# A nanobody against methionine sulfoxide reductase MsrA

Target, bacterial peptide methionine sulfoxide reductase MsrA: MKKAYFAGGCFWGVEHLMKKIPGVLDVFSGYMGGHIDNPSYEQVCTKLTGHIETVEVVYDETKVDFTTLAKAFFEIHDPSQEGGQGPDMGPQYISAIFYNNESEKECAEDLIKILESSGLNVVTELIPVKTFWKAEEYHQNYYTKTGKTPYCHTYKKRF

Starting nanobody (VHH): QVQLVETGGGLVQTGGSLRLSCKASGRTDDIAVMGWFRQAPGKERDFVAKIVWSDDTTTYADSVKGRFTISRDNASNMVYLLMNNLKPEDTAVYYCAASIWVLRRGRRSYYESYWGQGTQVTVSS

Modelled complex:
């Protein structure tokens, strides 16, 4: 199994929708990219830590590949919105892919080129992977636990 | 390309006051938020206070509300932390932090985060 890291705004919605992809084994909500270890949700919400709300997607590479996951990621959020996602504004809500290797980076670059050729102004950042800090347990599986649906994450075909 | 430098730390007795200063230099045209964290011996870094650059909205940790005041001087890119009625549990290294917009094609695109090296505050009983 392999792991991939995507940030597209509030991790509740990204977690929920990425879990539905066949071949995904689990998705965890957390933080990546910042200056402090073991961050709390409250510290990330200060907008000062540099951490981005990020999901860790655990997947079976015999059933789904990174390209499929990255396409889905771009289709479940607005990769052209600057500084946040939907009503959620701030550094913790930016669009980003944390890549594990050059193959993932090149895949994401190719997908961005396709999106830009169709007229989107893509603002997604491509960042080398760092330590993933799993968020507090009450954030995990939020929409399943509450029965609610994402308020700003919906599917839009882009490929 | 942004540097944050804290000053004003030191030793003070319980009930005393200190004022910390933080100067931001370099690419500082688009500061979004500045603030303070602290790290007590053997503990994780904790949030203290922040100020939003666009409208001066301030936020404080519960443990410092009513005792600490964050303020800024926009012309000098300074942020201040006035700490009154200090207690031994306020003993920590205090870090200045900033989130600064990065512009692409003249538009705000994403943030960069910067931290100072810290200044020691010691409150004696």
């Amino acid at each position: 199994m392999k792991k991939a890291y995507f940030a597209g705004g509030c991790f509740w919605g990204v977690e929920h929708l990425m879990k539905k992809i066949p071949g995904v084994l689990d998705v965890f909500s957390g933080y990546m990219g910042g200056h402090i270890d073991n961050p709390s949700y409250e510290q990330v919400c200060t907008k000062l830590t540099g951490h981005i709300e990020t999901v860790e997607v655990v997947y079976d590479e015999t059933k789904v590949d990174f390209t499929t996951l990255a396409k889905a990621f771009f289709e479940i959020h607005d990769p052209s919105q600057e500084g946040g996602q939907g009503p959620d504004m701030g550094p913790q809500y930016i669009s980003a892919i944390f890549y594990n290797n050059e193959s993932e980076k090149e895949c994401a670059e190719d997908l961005i080129k396709i999106l830009e050729s169709s007229g989107l102004n893509v603002v997604t950042e491509l960042i080398p992977v760092k330590t993933f800090w799993k968020a507090e347990e009450y954030h995990q599986n939020y929409y399943t636990k509450t029965g609610k649906t994402p308020y700003c994450h919906t599917y839009k075909k882009r490929f | 390309q942004v540097q944050l430098v804290e000053t004003g730390g030191g030793l003070v007795q319980t009930g005393g006051s200190l004022r910390l200063s933080c100067k931001a230099s370099g690419r500082t045209d688009d500061i979004a938020v500045m603030g303070w964290f602290r790290q007590a011996p053997g503990k994780e870094r904790d949030f203290v206070a922040k100020i939003v650059w666009s409208d001066d909205t301030t936020t404080y940790a519960d443990s410092v509300k009513g005792r600490f005041t964050i303020s800024r001087d926009n012309a000098s890119n300074m942020v201040y932390l006035l700490m009154n009625n200090l207690k031994p549990e306020d003993t920590a290294v205090y870090y200045c932090a900033a989130s600064i917009w990065v512009l692409r094609r003249g538009r705000r695109s994403y943030y960069e985060s910067y931290w100072g090296q810290g200044t020691q505050v010691t409150v004696s009983s």

Numbering is sequential along each chain, with no antibody scheme applied. The site on the target includes H35, I36, the stretch from Q43 to I52, loops bearing E82, G83, G90 and P91, and a strand bearing V123 and E125. Binder framework residues F37, F47 and W115 lie against target H35, I36 and T46 to T49, while CDR3 reaches across to target E82, P91 and E125.

Every structure and outcome here is a computed prediction, and none is measured in the lab. Each step is compared with the parent, the best design up to that point.

## CDR3 and its base

Step 1 is S109I in CDR3, and predicted affinity is essentially unchanged. The serine only grazes target E82, G83 and V123. Isoleucine rests against E82, and its backbone hydrogen-bonds to that of G83, but these contacts bring no evident benefit. The parent keeps S109.

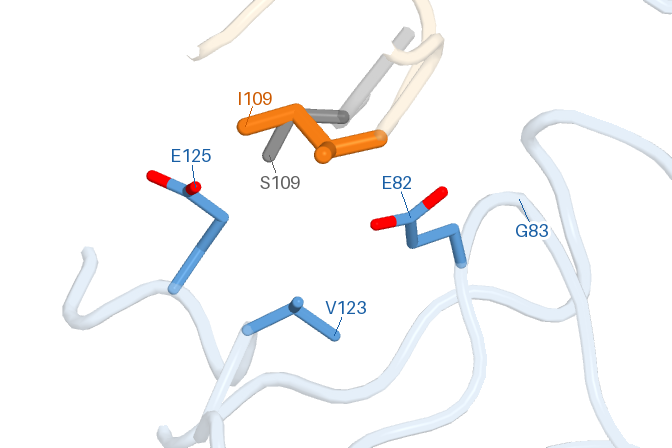
S109I beside target E82, G83, V123 and E125, with the old side chain in gray, the new one in orange and target residues in blue. Dashes in these pictures mark polar contacts in a single prediction; the description keeps to bonds found in a majority of the models.

Step 2, S99R near the start of CDR3, is computed to be strongly unfavorable. The serine hydrogen-bonds to the backbone of target K47, whereas the arginine variant has no reliable bound structure. A long, charged side chain probably cannot fit so close to the target's main chain. The edit is dropped.

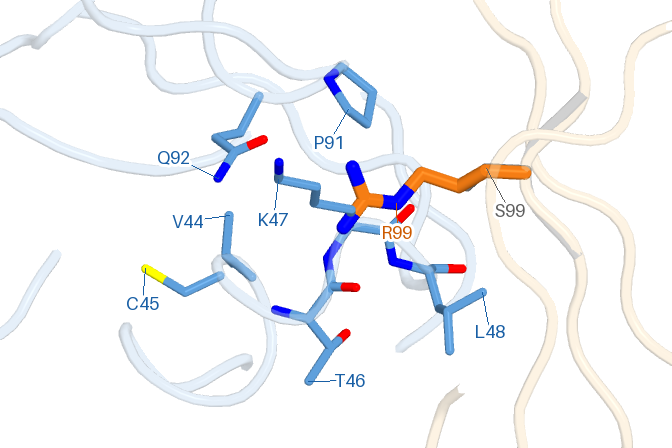
S99R laid onto the parent's pose, near target T46, K47, L48 and P91.

Step 3 tries S113N at the other end of CDR3, and the predicted effect is negative. S113 hydrogen-bonds to the backbone of target L48 and, through its own backbone, to target H35. Asparagine bonds to the K47 and L48 backbones and touches G50, but the H35 bond disappears, as does the bond from binder W115 to L48. Those losses may outweigh the new contacts, which include a bond from binder S109 to target E125. Serine stays.

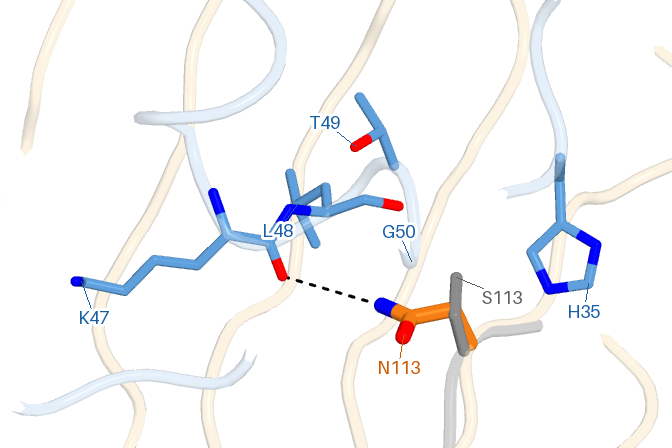
S113N among target H35, K47, L48, T49 and G50.

In step 4, R108Y in CDR3 is computed to be neutral. Arginine hardly reaches target E82, and tyrosine only brushes E82 and G83. Binder R107 and S109 pick up contacts with target V123 and E125, to no net effect. The edit is not kept.

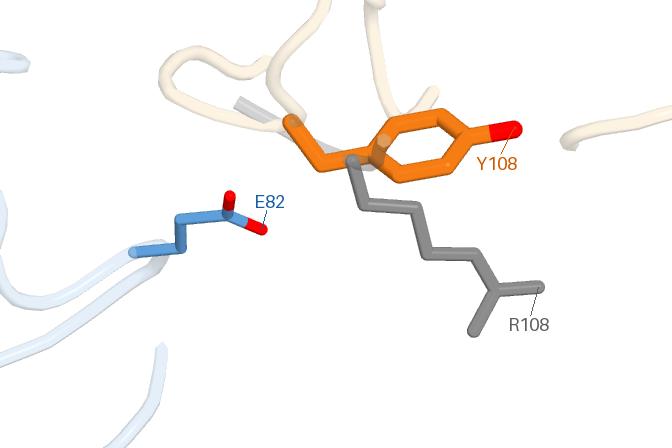
R108Y next to target E82.

Step 5 makes S99T, and predicted affinity rises. Threonine preserves the hydrogen bond to the target K47 backbone and adds a methyl group, and the residue now meets target P91. Binder Y111 also extends its packing to target G83 and I94. The position seems to have room for a little more nonpolar bulk, though not for arginine. This design becomes the parent.

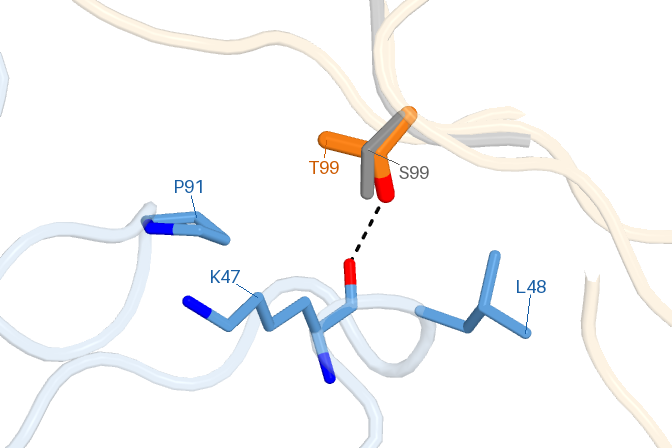
S99T with target K47, L48 and P91.

## CDR1, CDR2 and the far side of CDR3

Step 6, G35L in CDR1, gives a large predicted loss. The glycine sits at the limit of contact with target L48, and with leucine the complex cannot be modelled with confidence. Glycine probably leaves space that L48, or the nanobody's own side chains, need. G35 is retained.

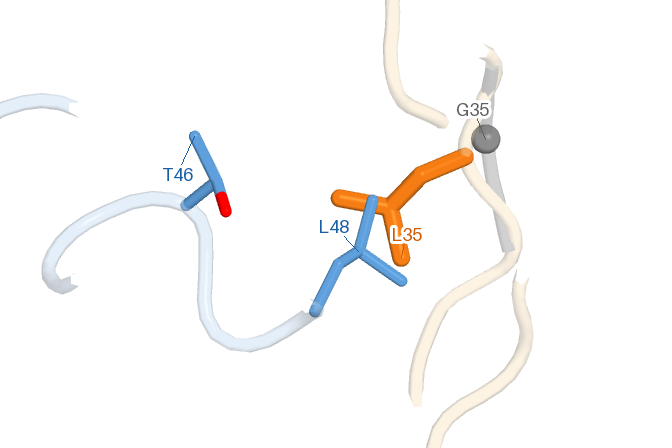
G35L placed on the parent's pose, beside target T46 and L48.

With V52E in CDR2, step 7 leaves predicted affinity about level. Neither valine nor glutamate makes a lasting contact with the target, so the new charge has no partner in this pose. The parent is unchanged.

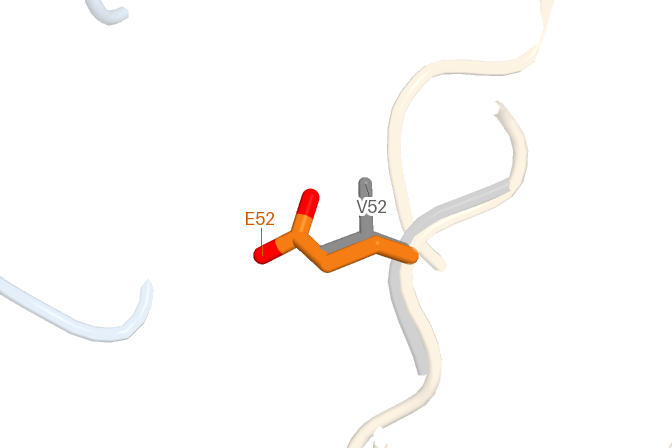
V52E, with no target residue near enough to be drawn.

Step 8 is R108Q, which has no clear predicted effect. The arginine's glancing contact with target E82 goes, as does the salt bridge from binder R104 to target E125. As with tyrosine, the side chain at 108 appears to matter little in this arrangement. Arginine remains.

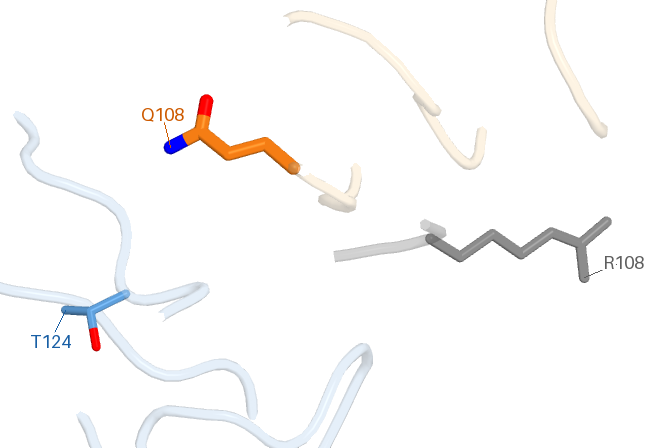
R108Q near target T124, with the parent binder laid onto the new pose.

Step 9, S113H, is expected to enhance affinity. In this parent, serine makes hydrogen bonds with target H35 and the G50 backbone. Histidine instead lays its ring against H35, G50 and P91. Given the asparagine result, broader packing may be worth more here than extra polar bonds.

The change also spreads. Binder D46 bonds to target Q43, and binder W101 and R108 reach target E82 and V123. Meanwhile binder T99 leaves target P91, and binder R104 and Y110 leave target E125. H113 is carried forward.

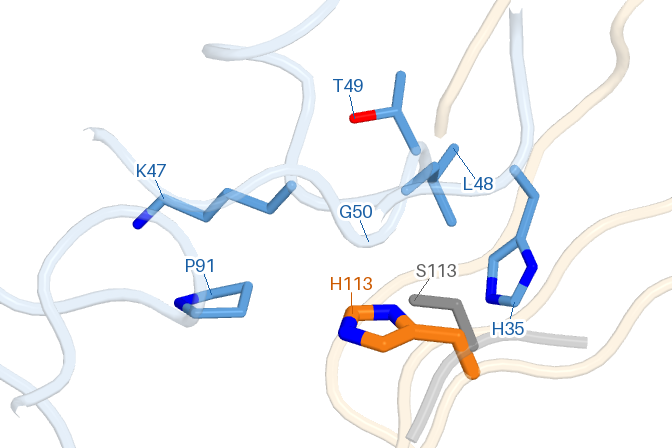
S113H surrounded by target H35, L48, G50 and P91.

## The aromatic stretch of CDR3

Step 10 combines T99N, R108K, Y111T and H113Y, and predicted affinity falls sharply. In the parent, T99 bonds to the target K47 backbone, and R108 now forms a salt bridge with target E116 and contacts V122 and V123. Y111 covers target G83, G90, P91 and I94, while H113 lies on H35, G50 and P91. The variant yields no dependable pose, and the loss cannot be assigned to any one edit. All four are discarded.

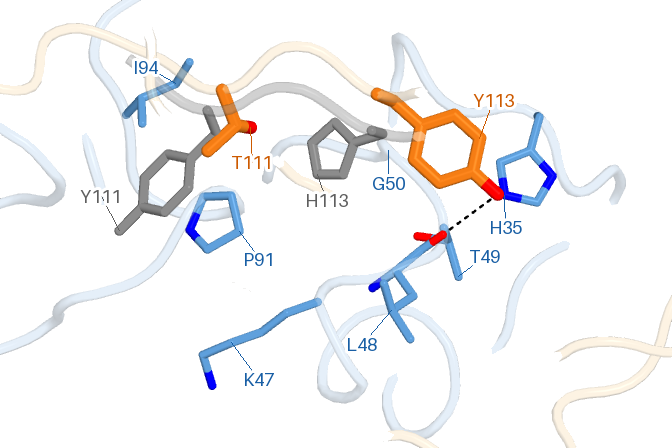
H113Y and Y111T with target H35, L48, G50, P91 and I94.

Step 11, Y110G, is computed to be unfavorable. Tyrosine only skims target E125 and glycine makes no stable contact, so direct contacts explain little. Binder W101 loses target E82 and G83, and R108 loses its bond to the target V122 backbone, although R104 regains E125 and S109 meets E82. The tyrosine may support the loop's shape, which a flexible glycine would loosen. Y110 stays.

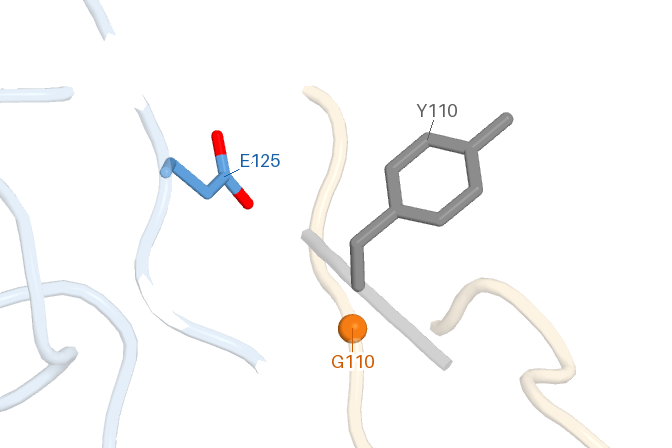
Y110G near target E125.

Step 12 tests Y111F, for a predicted loss. Phenylalanine covers the same target residues, G83, G90, P91 and I94, but has no hydroxyl to bond to the G83 backbone. Binder W101 also loses target E82, and R108 loses V122 and V123. New contacts from binder R104, R107 and Y110 to the target's glutamates do not compensate. In this pose the hydroxyl probably helps position the loop, and the parent keeps it.

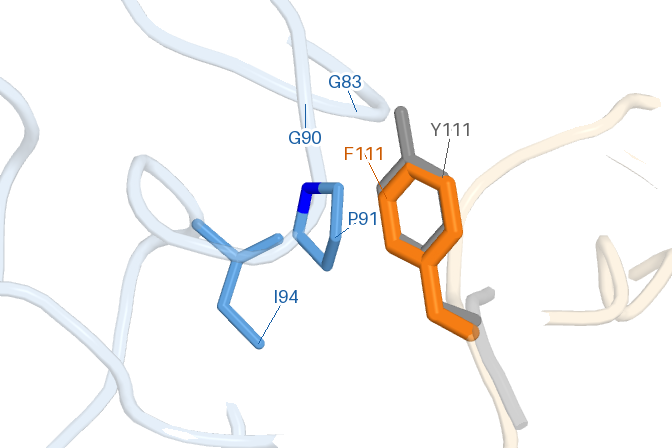
Y111F over target G83, G90, P91 and I94.

Step 13 brings together V52E, V102I, Y111F and H113V, and the predicted effect is positive. The nanobody shifts on the target. Binder E52, where valine had no partner, forms a salt bridge with target K47. F111 leaves target G83 and G90 to lie on G50, I52, P91 and I94, a largely nonpolar surface suited to a plain ring. V113 contacts target H35 and L48 in place of histidine's H35, G50 and P91. Position 102 in CDR3 stays clear of the target.

Binder K50 also bonds to the target C45 backbone, T99 returns to P91 and W101 reaches G90, while framework contacts with target I36, Q43 and T49 are lost. Alone, in earlier parents, V52E is computed to be neutral and Y111F unfavorable, so their value may depend on the new pose. No single edit can take the credit, and all four pass into the new parent.

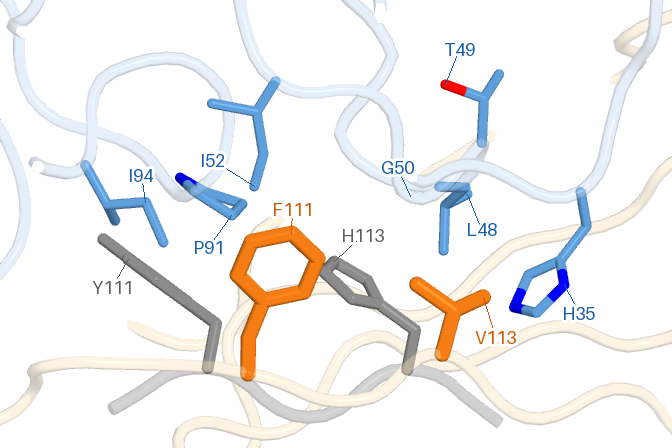
Y111F and H113V against target H35, L48, G50, I52, P91 and I94.

## The surface around target P91

Step 14, F111N, is expected to reduce affinity greatly. Of the ring's contacts with target G50, I52, P91 and I94, asparagine retains only P91. The binder moves: V33 and E52 lose their packing against target K47, and K50 loses C45. Binder E44 bonds to target N38 but comes close to the like-charged D37. A small polar side chain seems unable to hold this nonpolar patch, so F111 is kept.

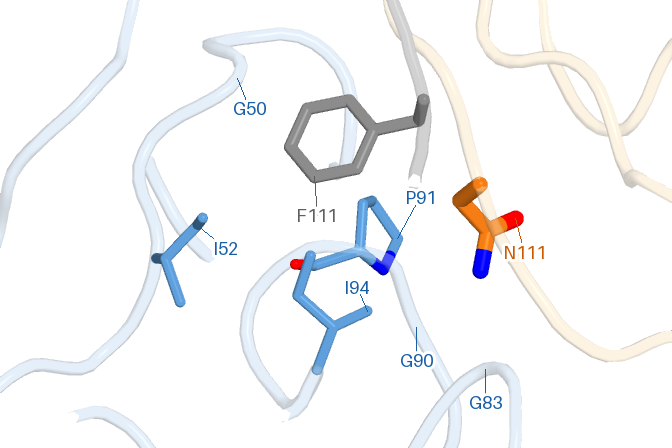
F111N with target G50, I52, G90, P91 and I94.

In step 15, W101Y in CDR3 makes predicted affinity fall. Tryptophan spans target G83, G90, P91 and I94, whereas tyrosine reaches only P91. Glycines leave the main chain exposed as a flat surface, which the larger indole probably covers better. The edit is set aside.

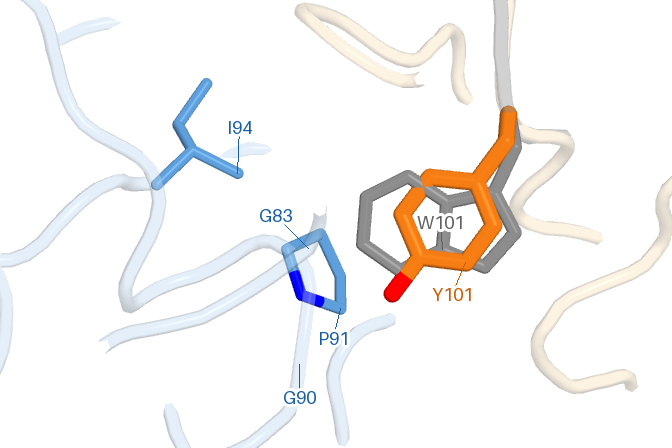
W101Y facing target G83, G90, P91 and I94.

Step 16 is W101T, and the predicted effect is strongly negative. Threonine holds none of the tryptophan's contacts, and the pose shifts. Binder framework residues F37 and R45 gain contacts with target T49, H35 and I36, but V33, K50 and E52 lose contacts around target C45 and K47. The trend from tryptophan through tyrosine to threonine suggests that ring area matters here. W101 stays.

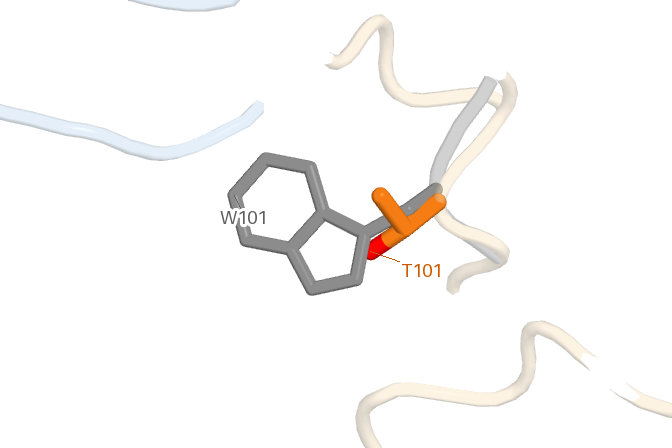
W101T with the parent binder laid onto the new pose, where no target residue is close enough to be drawn.

Step 17 joins G35R, G106Y, R108Y and F111M, giving a large predicted loss. In the parent, G35 and G106 only just meet target L48 and E82, respectively. R108 lies along target E82 and uses its backbone to bond with E82 and G83, and F111 fills the nonpolar patch. No trustworthy pose emerges for the variant. Bulk at binder position 35 is a plausible cause, given G35L, but the edits are not separated here. None is kept.

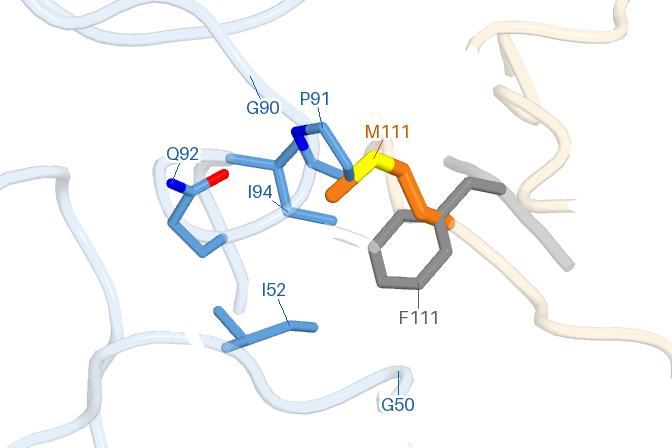
F111M laid onto the parent's pose, among target G50, I52, G90, P91 and I94.

## The whole interface

The best design is the one from step 13: QVQLVETGGGLVQTGGSLRLSCKASGRTDDIAVMGWFRQAPGKERDFVAKIEWSDDTTTYADSVKGRFTISRDNASNMVYLLMNNLKPEDTAVYYCAATIWILRRGRRSYFEVYWGQGTQVTVSS

It differs from the start by V52E, S99T, V102I, Y111F and S113V. Its predicted affinity is much higher, and its interface is modelled with confidence.

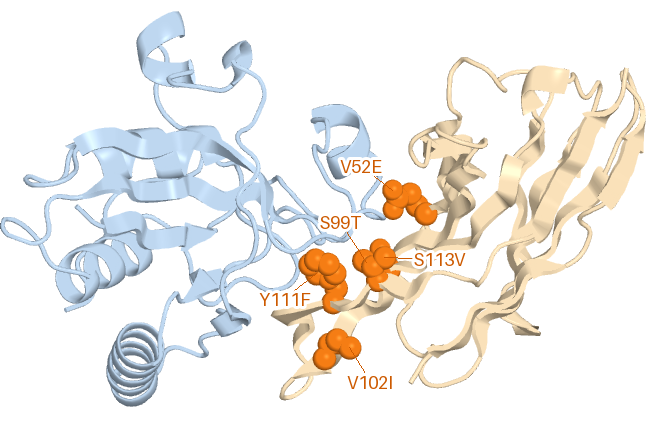
The final complex, with the target in pale blue, the binder in pale orange and side chains that differ from the start as orange spheres.

The predictions favor broad aromatic cover around target P91 and I94. Binder position 101 does best with tryptophan, and 111 with an aromatic ring, tyrosine or phenylalanine depending on the pose. Y110 is preferred to glycine and, in the final model, lies on target I94, E125 and I127.

Around target K47 and L48, the favored residues are compact: glycine at binder position 35, and threonine at 99 for a backbone hydrogen bond plus packing. Position 113 favors a side chain that packs against target H35, either histidine or, in the final combination, valine. Binder V33, F37 and F47 line this stretch, K50 bonds to its backbone and E52 pairs with target K47.

At the rim, binder R104, R105 and R107 pair with target E125, E116 and E82, although no edit tests them directly. The single edits tried at binder 108 and 109 make little predicted difference. The predictions argue against bulk at binder 35, a long charged side chain at 99, asparagine at 113, and smaller replacements for the rings at 101, 110 and 111.